Mutating a minibinder against an F5/8 type C domain

A site made largely of β-strands poses a twofold chemical problem. Its backbone offers hydrogen bonds only to a partner in the right alignment, and its side chains set greasy, aromatic and charged groups close together. The site here belonged to an F5/8 type C domain-containing protein from Aphanomyces astaci, and the binder was an 81-residue miniprotein. All structures and binding effects described here were predicted, and none were measured.

Target sequence: MFDGTDVTCWNSDQGTPQQVLLSFHRHVHIRQVHVMFQGGFVGEDVQFLVTTTESPTEFHALPVSKHFDDGNAMQSVDVSCDNATQLRVVFGKSSDFYGRVTIYELLVWGLEAE

Starting binder: QRRRRRRRTFTVRFIGAGEATVEATVELELPDDDDDEVVEARQRVRARTSNGTEFEFTVAPRREGGRELLVAIRFDHPLLQ

Structure prediction before any mutation:
């Protein structure tokens, strides 16, 4: 049973999907997402949804998905969305049989919107 | 001369399939006057699991060539060495 998060990582519970929701509290232009997983607990069938200034309460899927390679290297995916206010990362599957993910690092690169 | 301090806030929620949630809101104050400057700050971010455990991760907003690191969550994991 997953017991939560500690100083070293996020360990998810069992099942699918696992999710990370980021709220920027401003609007930004998203360009790239980097994730470092623990090998064996790596996101697959990963989808990216956003809210934007035009639709601030409704998430819509971006036309990008990612199958991260099983391993602990930092990996990236181009995720481009102007005027985003939130980003939801949905781990639809995992290299782990029970659907768990373990994240060591999560980075989002982009630009400030003016 | 007075410089406007930039504040950056983001909220992260880690949401388990069984809806166990870990949430943190981070606020940083950054120098406002040089887009080429790399600023890293370790900040203890208080988050709660279902049993009230605290955790810490690094928040390191920075700018590089006009591109910004909008979110940086780096746990104190074993691969940092």

In the starting model, the binder's first strand paired with target Q19, L21 and S23, and its fifth strand with target Y104, L106, V108 and G110. Each candidate was compared with the parent sequence, meaning the best design up to that point, and only an improvement replaced it. All mutations were in the binder.

G18D put an acid on a loop glycine whose backbone hydrogen-bonded to target D13. Predicted affinity was about the same. The backbone bond persisted, and the new proximity of like charges apparently cost little.

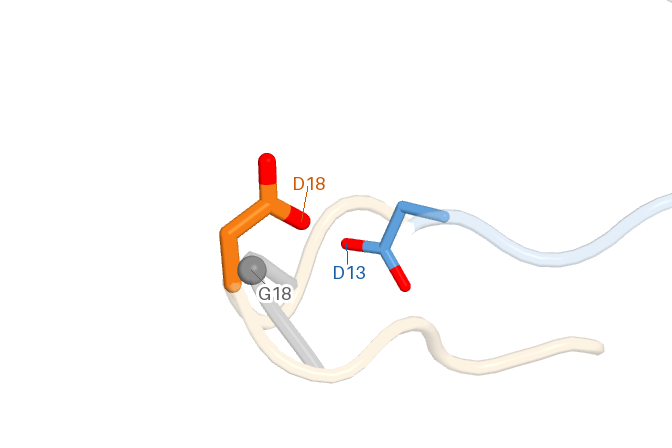
G18D is shown beside target D13, with the old residue in gray, the new one in orange and the target in blue. Only one of the repeated predictions is pictured each time, with dashes for its possible hydrogen bonds; some don't hold up in repeat predictions, and the text doesn't count them.

I15G removed a first-strand side chain that lay against target Q19, at a position also paired with that residue's backbone. The modelled interaction was essentially unchanged. Glycine gave up the side-chain contact but kept the pairing, which suggested that the backbone mattered more here.

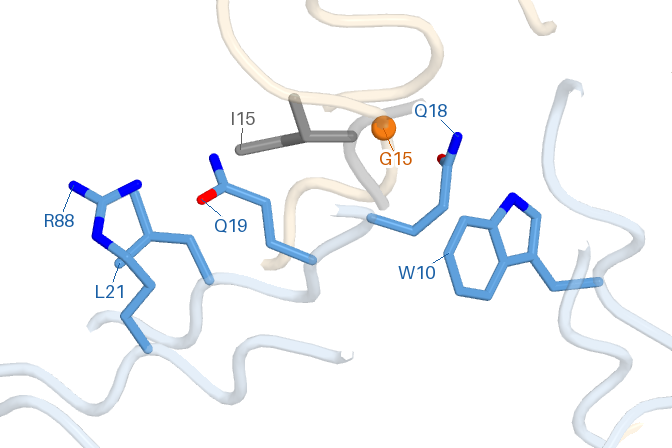
I15G is shown with target W10, Q18, Q19, L21 and R88.

R8N replaced a first-strand arginine that formed a salt bridge with target E112 while resting against the like-charged target R26. The predicted effect was neutral. Asparagine stayed against R26 and hydrogen-bonded to it, so relief from repulsion may have balanced the lost salt bridge.

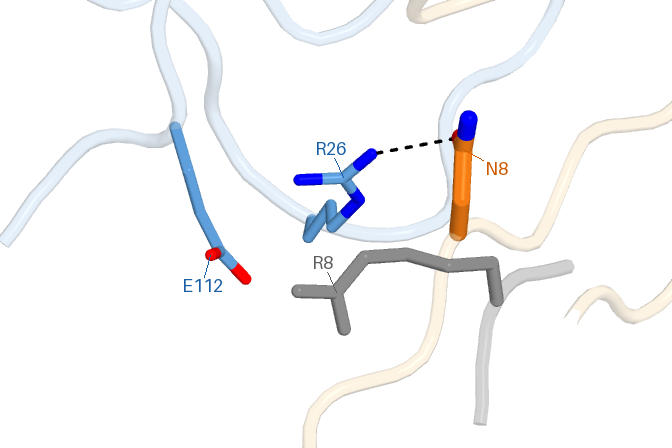
R8N is shown with target R26 and E112.

The next candidate combined R8Y, at the same arginine, with L79F and L80I in the binder's tail. L79 had contacted target N72 and Y104, while L80 only grazed target E105. Predicted affinity was higher, and all three mutations entered the parent sequence. Y8 lay against target R26 without charge repulsion, F79 made a backbone hydrogen bond with target I103, and I80 had no lasting contact. Binder F10, A72 and F75 also gained contacts with target F24, L107 and I103, respectively. This comparison could not divide the credit among the mutations.

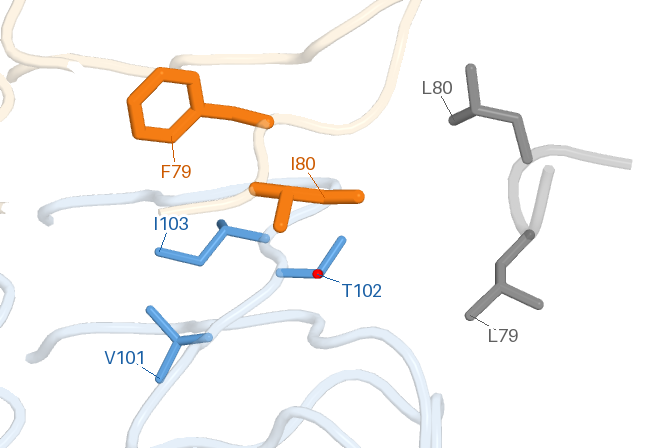
L79F and L80I are shown near target V101, T102 and I103, with the old binder overlaid on the new pose.

F14S, E23Q and R67E came together. Binder F14 had rested on target V20, E23 had brushed target H25, and R67 had leaned on target W109. The candidate underperformed in silico. S14 only skimmed target Q19, Q23 made no stable contact, and E67 lay against target R31, while binder E68 lost its salt bridge to target R26. Losing the packing on V20 and W109 was a plausible cause, though no mutation was isolated.

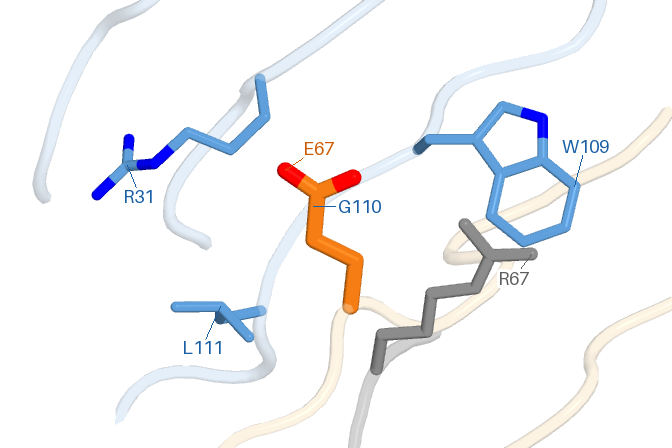
R67E is shown among target R31, W109, G110 and L111.

T11A shortened a first-strand threonine that paired with the backbone of target S23 and both touched and hydrogen-bonded to target H25. It was predicted to weaken binding. Alanine kept the pairing but lost H25, so the threonine side chain probably supplied something that the backbone alone could not.

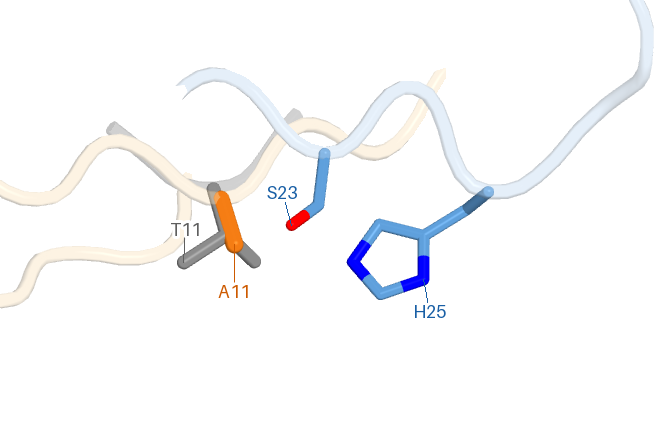
T11A is shown with target S23 and H25.

Another candidate carried E64Q, L69D and F75V. Binder E64 had been at the fringe of target W109, L69 had contacted target L107 and W109, and F75 had covered target I103 and Y104 while pairing with the Y104 backbone. Predicted affinity hardly moved. Q64 had no regular partner, and D69 kept the leucine's contacts and added a hydrogen bond to W109. V75 lost the ring's packing but held the pairing, perhaps because valine suits a strand. Gains and losses may also have cancelled.

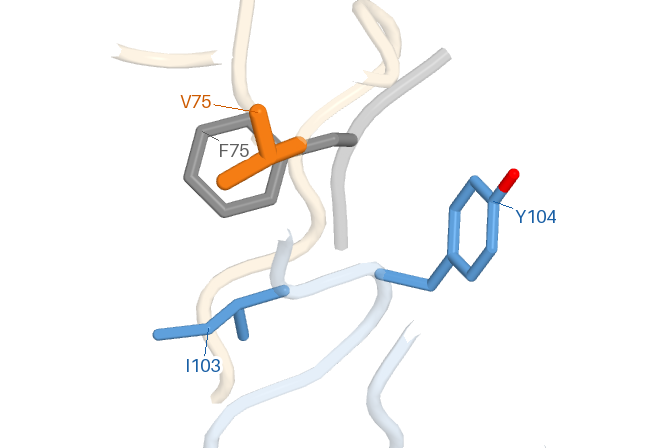
F75V is shown next to target I103 and Y104.

Q81E made an acid of the binder's terminal glutamine, which had lain against target Q18. The modelled interaction got weaker. Glutamate found no stable contact, and binder A72 and F75 lost their hold on target L107 and I103, respectively. The added charge may have released the tail and loosened the adjoining strand.

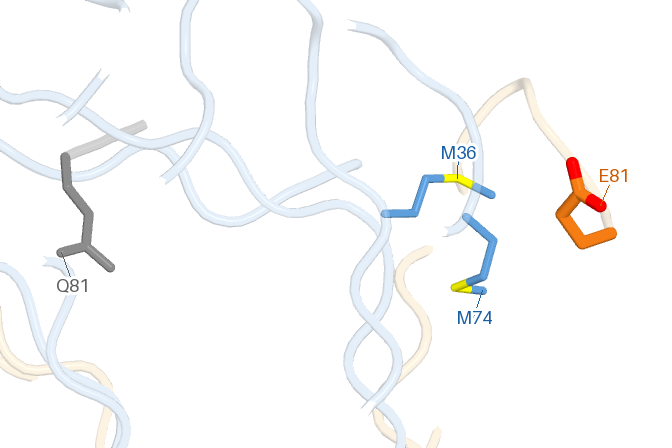
Q81E is shown with target M36 and M74, with the old binder overlaid on the new pose.

L70M, I73T and F75Y all fell in the fifth strand. L70 had contacted target F24, V28 and V108 through G110, I73 had paired with and rested on target L106, and F75 had engaged target I103 and Y104. The predicted effect was negative. M70 retained only F24 and its backbone bond to V108, T73 lost its pairing, and Y75 had no persistent contact. The strand appeared to have partly peeled away, although the blame could not be assigned to one mutation.

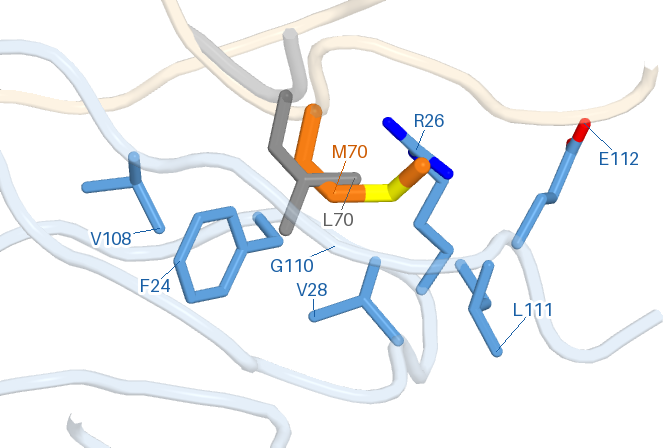
L70M is shown among target F24, R26, V28, V108 and G110 through E112.

L70Q alone placed a polar amide at that leucine, which had reached target F24 and V28 and paired with target V108. This candidate outperformed the parent sequence in silico and replaced it. Q70 lay along target L107 and W109 without the former backbone bond. Binder Y8 gained packing and a hydrogen bond with target E112, and F10 reached target L22, while some contacts went, including the salt bridge from binder E68 to target R26. Glutamine can lean on nonpolar groups while leaving its amide in water, which may have allowed a better overall fit.

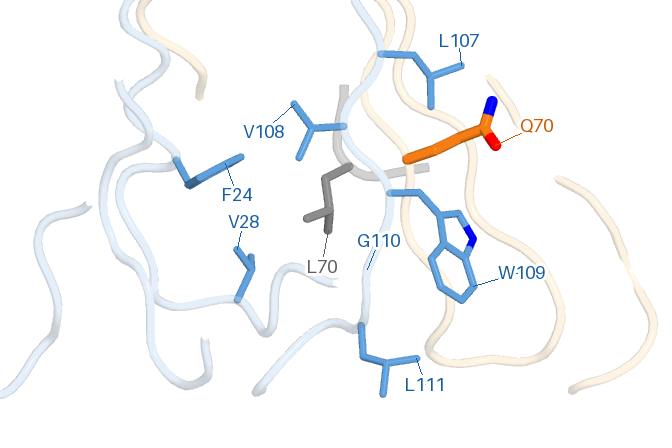
L70Q is shown with target F24, V28 and L107 through L111.

G16D added an acid at a loop glycine that had scarcely reached target Q18. It was predicted to leave binding about the same. Aspartate sat near the like-charged target D13, a repulsion that solvent may have screened.

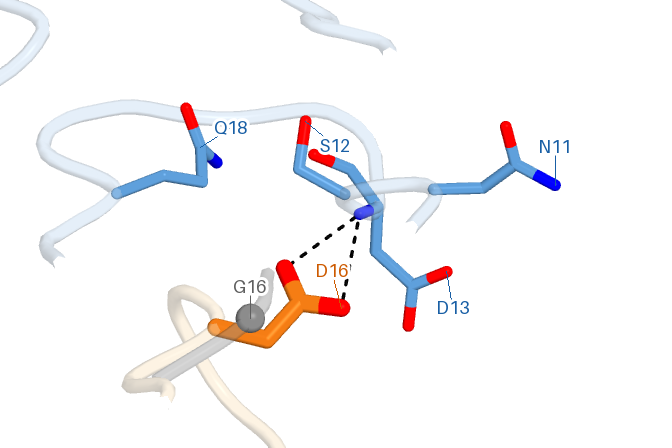
G16D is shown near target N11, S12, D13 and Q18, with the old binder overlaid on the new pose.

Y8R restored the original arginine where tyrosine had touched target R26 and E112 and hydrogen-bonded to the latter. Predicted affinity was lower. R8 formed a salt bridge with E112 but again placed positive charge beside R26, and binder R6 lost its own bridge to E112. Since asparagine had earlier brought no gain, tyrosine's advantage probably lay in combining neutrality with enough reach to engage both target residues.

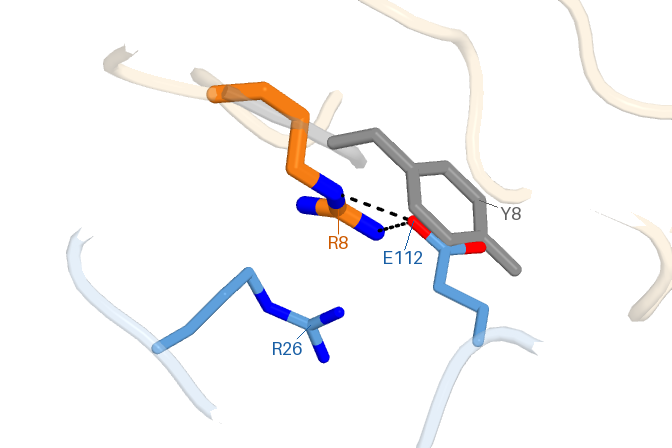
Y8R is shown beside target R26 and E112.

F75H put a smaller, more polar ring where phenylalanine had covered target I103 and Y104 and paired with the Y104 backbone. The modelled interaction got much weaker. Histidine made only glancing contact and lost the pairing, and binder F10 came off target L22 and F24. The valine-containing candidate had kept that pairing at no net cost, so a nonpolar residue that held the strand in place seemed more important than a ring.

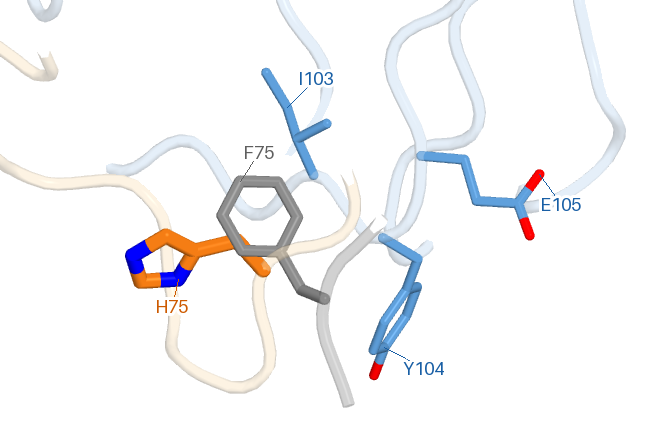
F75H is shown with target I103, Y104 and E105.

F14H, I15L and F79Y were tested together. Binder F14 had rested on target V20 and I15 had paired with target Q19, whereas F79 by then had no lasting contact. The predicted effect was strongly negative. H14 and L15 merely skirted the target loop around Q18, with the V20 contact and Q19 pairing gone, and Y79 remained unengaged. This end of the first strand had probably slipped, though the mutations could not be judged separately.

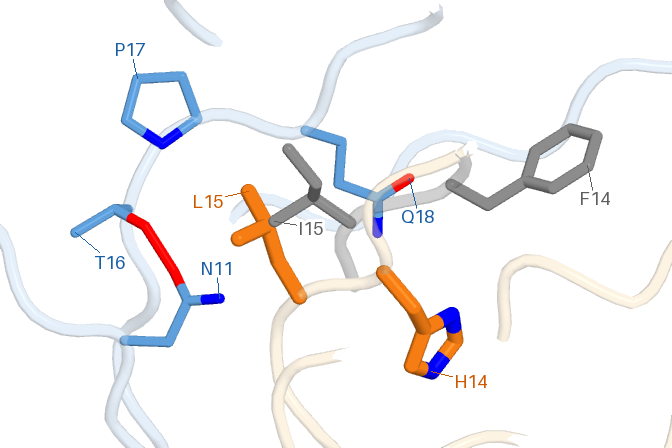
F14H and I15L are shown near target N11, T16, P17 and Q18, with the old binder overlaid on the new pose.

A72S added a hydroxyl to a fifth-strand alanine that sat against target L107. It was predicted to strengthen binding and joined the parent sequence. Serine kept the L107 contact and hydrogen-bonded to target E105. The likely benefit was a donor for the carboxylate that was small enough to preserve the packing.

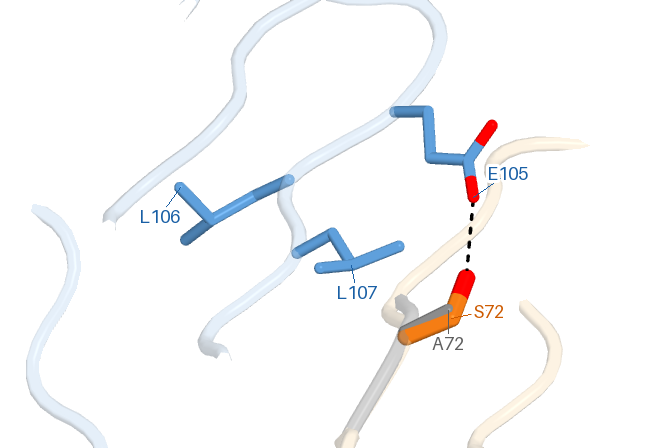
A72S is shown with target E105, L106 and L107.

I80L exchanged a tail isoleucine, which had no stable target contact, for its isomer. The candidate matched the parent sequence in silico. Leucine reached target F91 and I103, and a backbone hydrogen bond formed with target Q18. These added contacts did not explain the flat result.

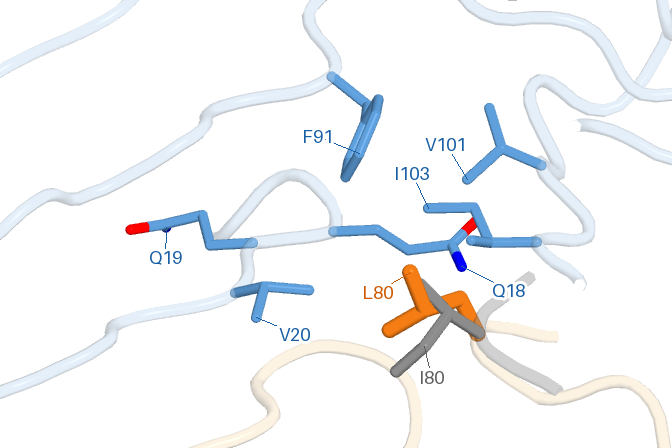
I80L is shown among target Q18, Q19, V20, F91, V101 and I103.

T11Q, G16E and V71F followed. Binder T11 had engaged target S23 and H25, G16 had grazed target Q18, and V71 had paired with target V108. Predicted affinity was far lower. Yet Q11 kept the threonine's contacts, and F71 kept its pairing and reached target F24. E16 lodged against target W10, S12 and D13, hydrogen-bonding to W10 and the D13 backbone. Crowding an acid against D13, or losing the salt bridge from binder R63 to target E112, may have contributed, but the contacts did not account for so large a drop.

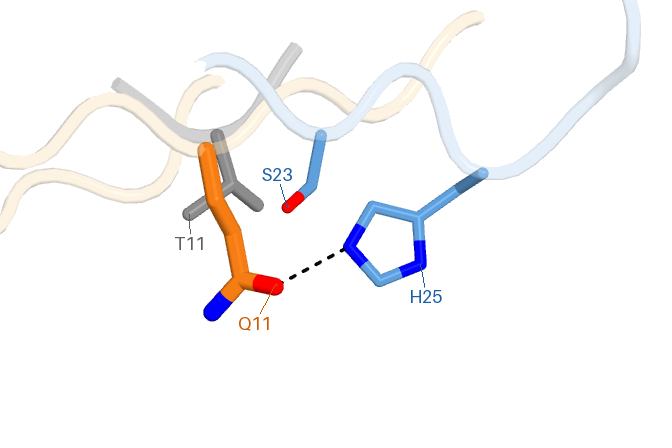
T11Q is shown next to target S23 and H25.

F14L, I73N and F79L altered both interface strands and the tail. F14 had contacted target V20, I73 had paired with target L106, and F79 had brushed target T102 and I103. The candidate underperformed by a wide margin in silico, and its pose shifted. L14 still touched V20 and added target W10, L79 made no lasting contact, and N73 lost the pairing. Asparagine's poor fit to strands was a plausible cause, echoing the lost pairing with threonine, but neither mutation at position 73 was tested alone.

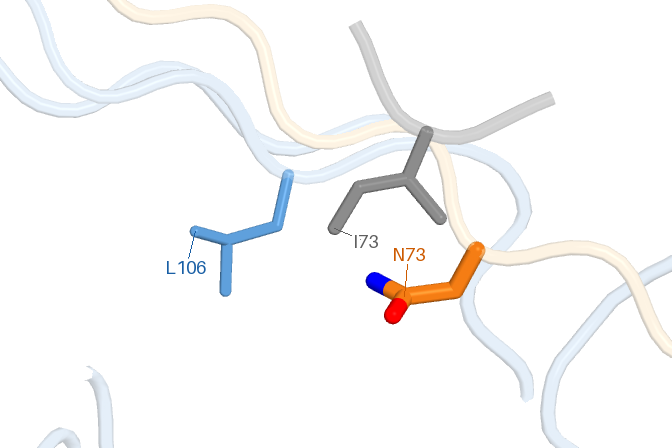
I73N is shown beside target L106, with the old binder overlaid on the new pose.

V12I, G18A and I80L were combined next. Binder V12 had lightly touched target V20, L21 and L22, while G18 and I80 had no regular partners. The modelled interaction stayed about as strong. I12 remained marginal, A18 was unengaged and L80 just reached target T102, consistent with little change at the interface.

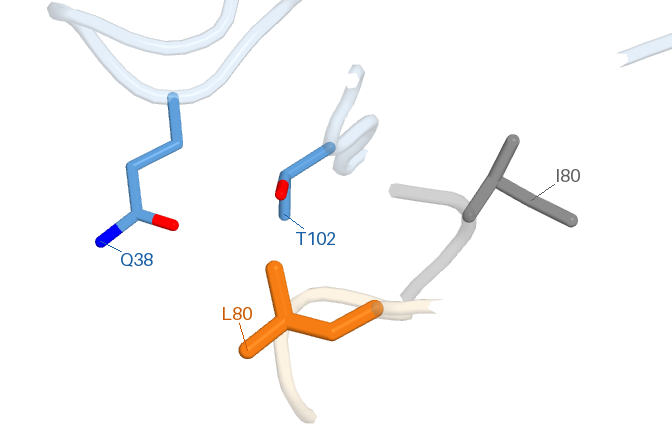
I80L is shown with target Q38 and T102, with the old binder overlaid on the new pose.

The best design overall was the A72S candidate, which carried R8Y, L70Q, A72S, L79F and L80I. Its predicted affinity was far higher than that of the starting binder, and its interface was modelled with confidence.

Final binder: QRRRRRRYTFTVRFIGAGEATVEATVELELPDDDDDEVVEARQRVRARTSNGTEFEFTVAPRREGGRELQVSIRFDHPFIQ

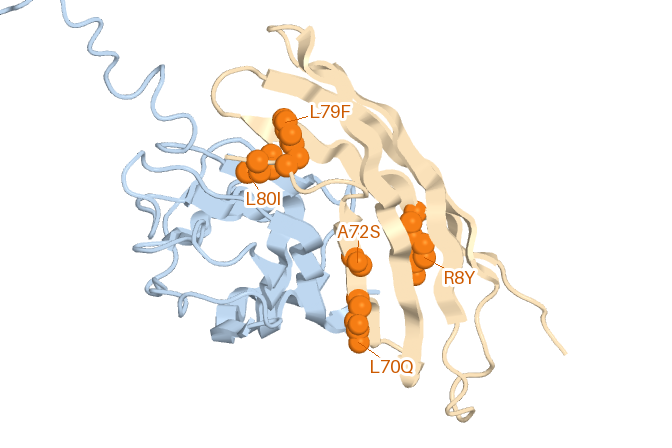
The final complex is shown with the target in pale blue, the binder in pale orange and the side chains that differ from the start as orange spheres.

The predictions favored a binder that kept both strands paired, with binder positions 11, 13 and 15 bonded to target S23, L21 and Q19, and positions 69, 71, 73 and 75 to target G110, V108, L106 and Y104. On that frame they preferred tyrosine over arginine at 8, beside target R26 and E112, and threonine over alanine at 11, where it hydrogen-bonded to target H25. They also favored glutamine at 70 along target L107 and W109, a small hydroxyl at 72 for target E105, and a nonpolar residue at 75 by target I103 and Y104. Hydrophobic side chains at binder 14 and 73 looked preferable too, though only on the evidence of combined mutations.

The predictions disfavored histidine at binder 75, glutamate at 81, and combinations that unpaired the strands from target Q19, Y104 or L106. Aspartate in the binder loop near target D13 brought no predicted gain, and neither did extra contacts from binder position 80.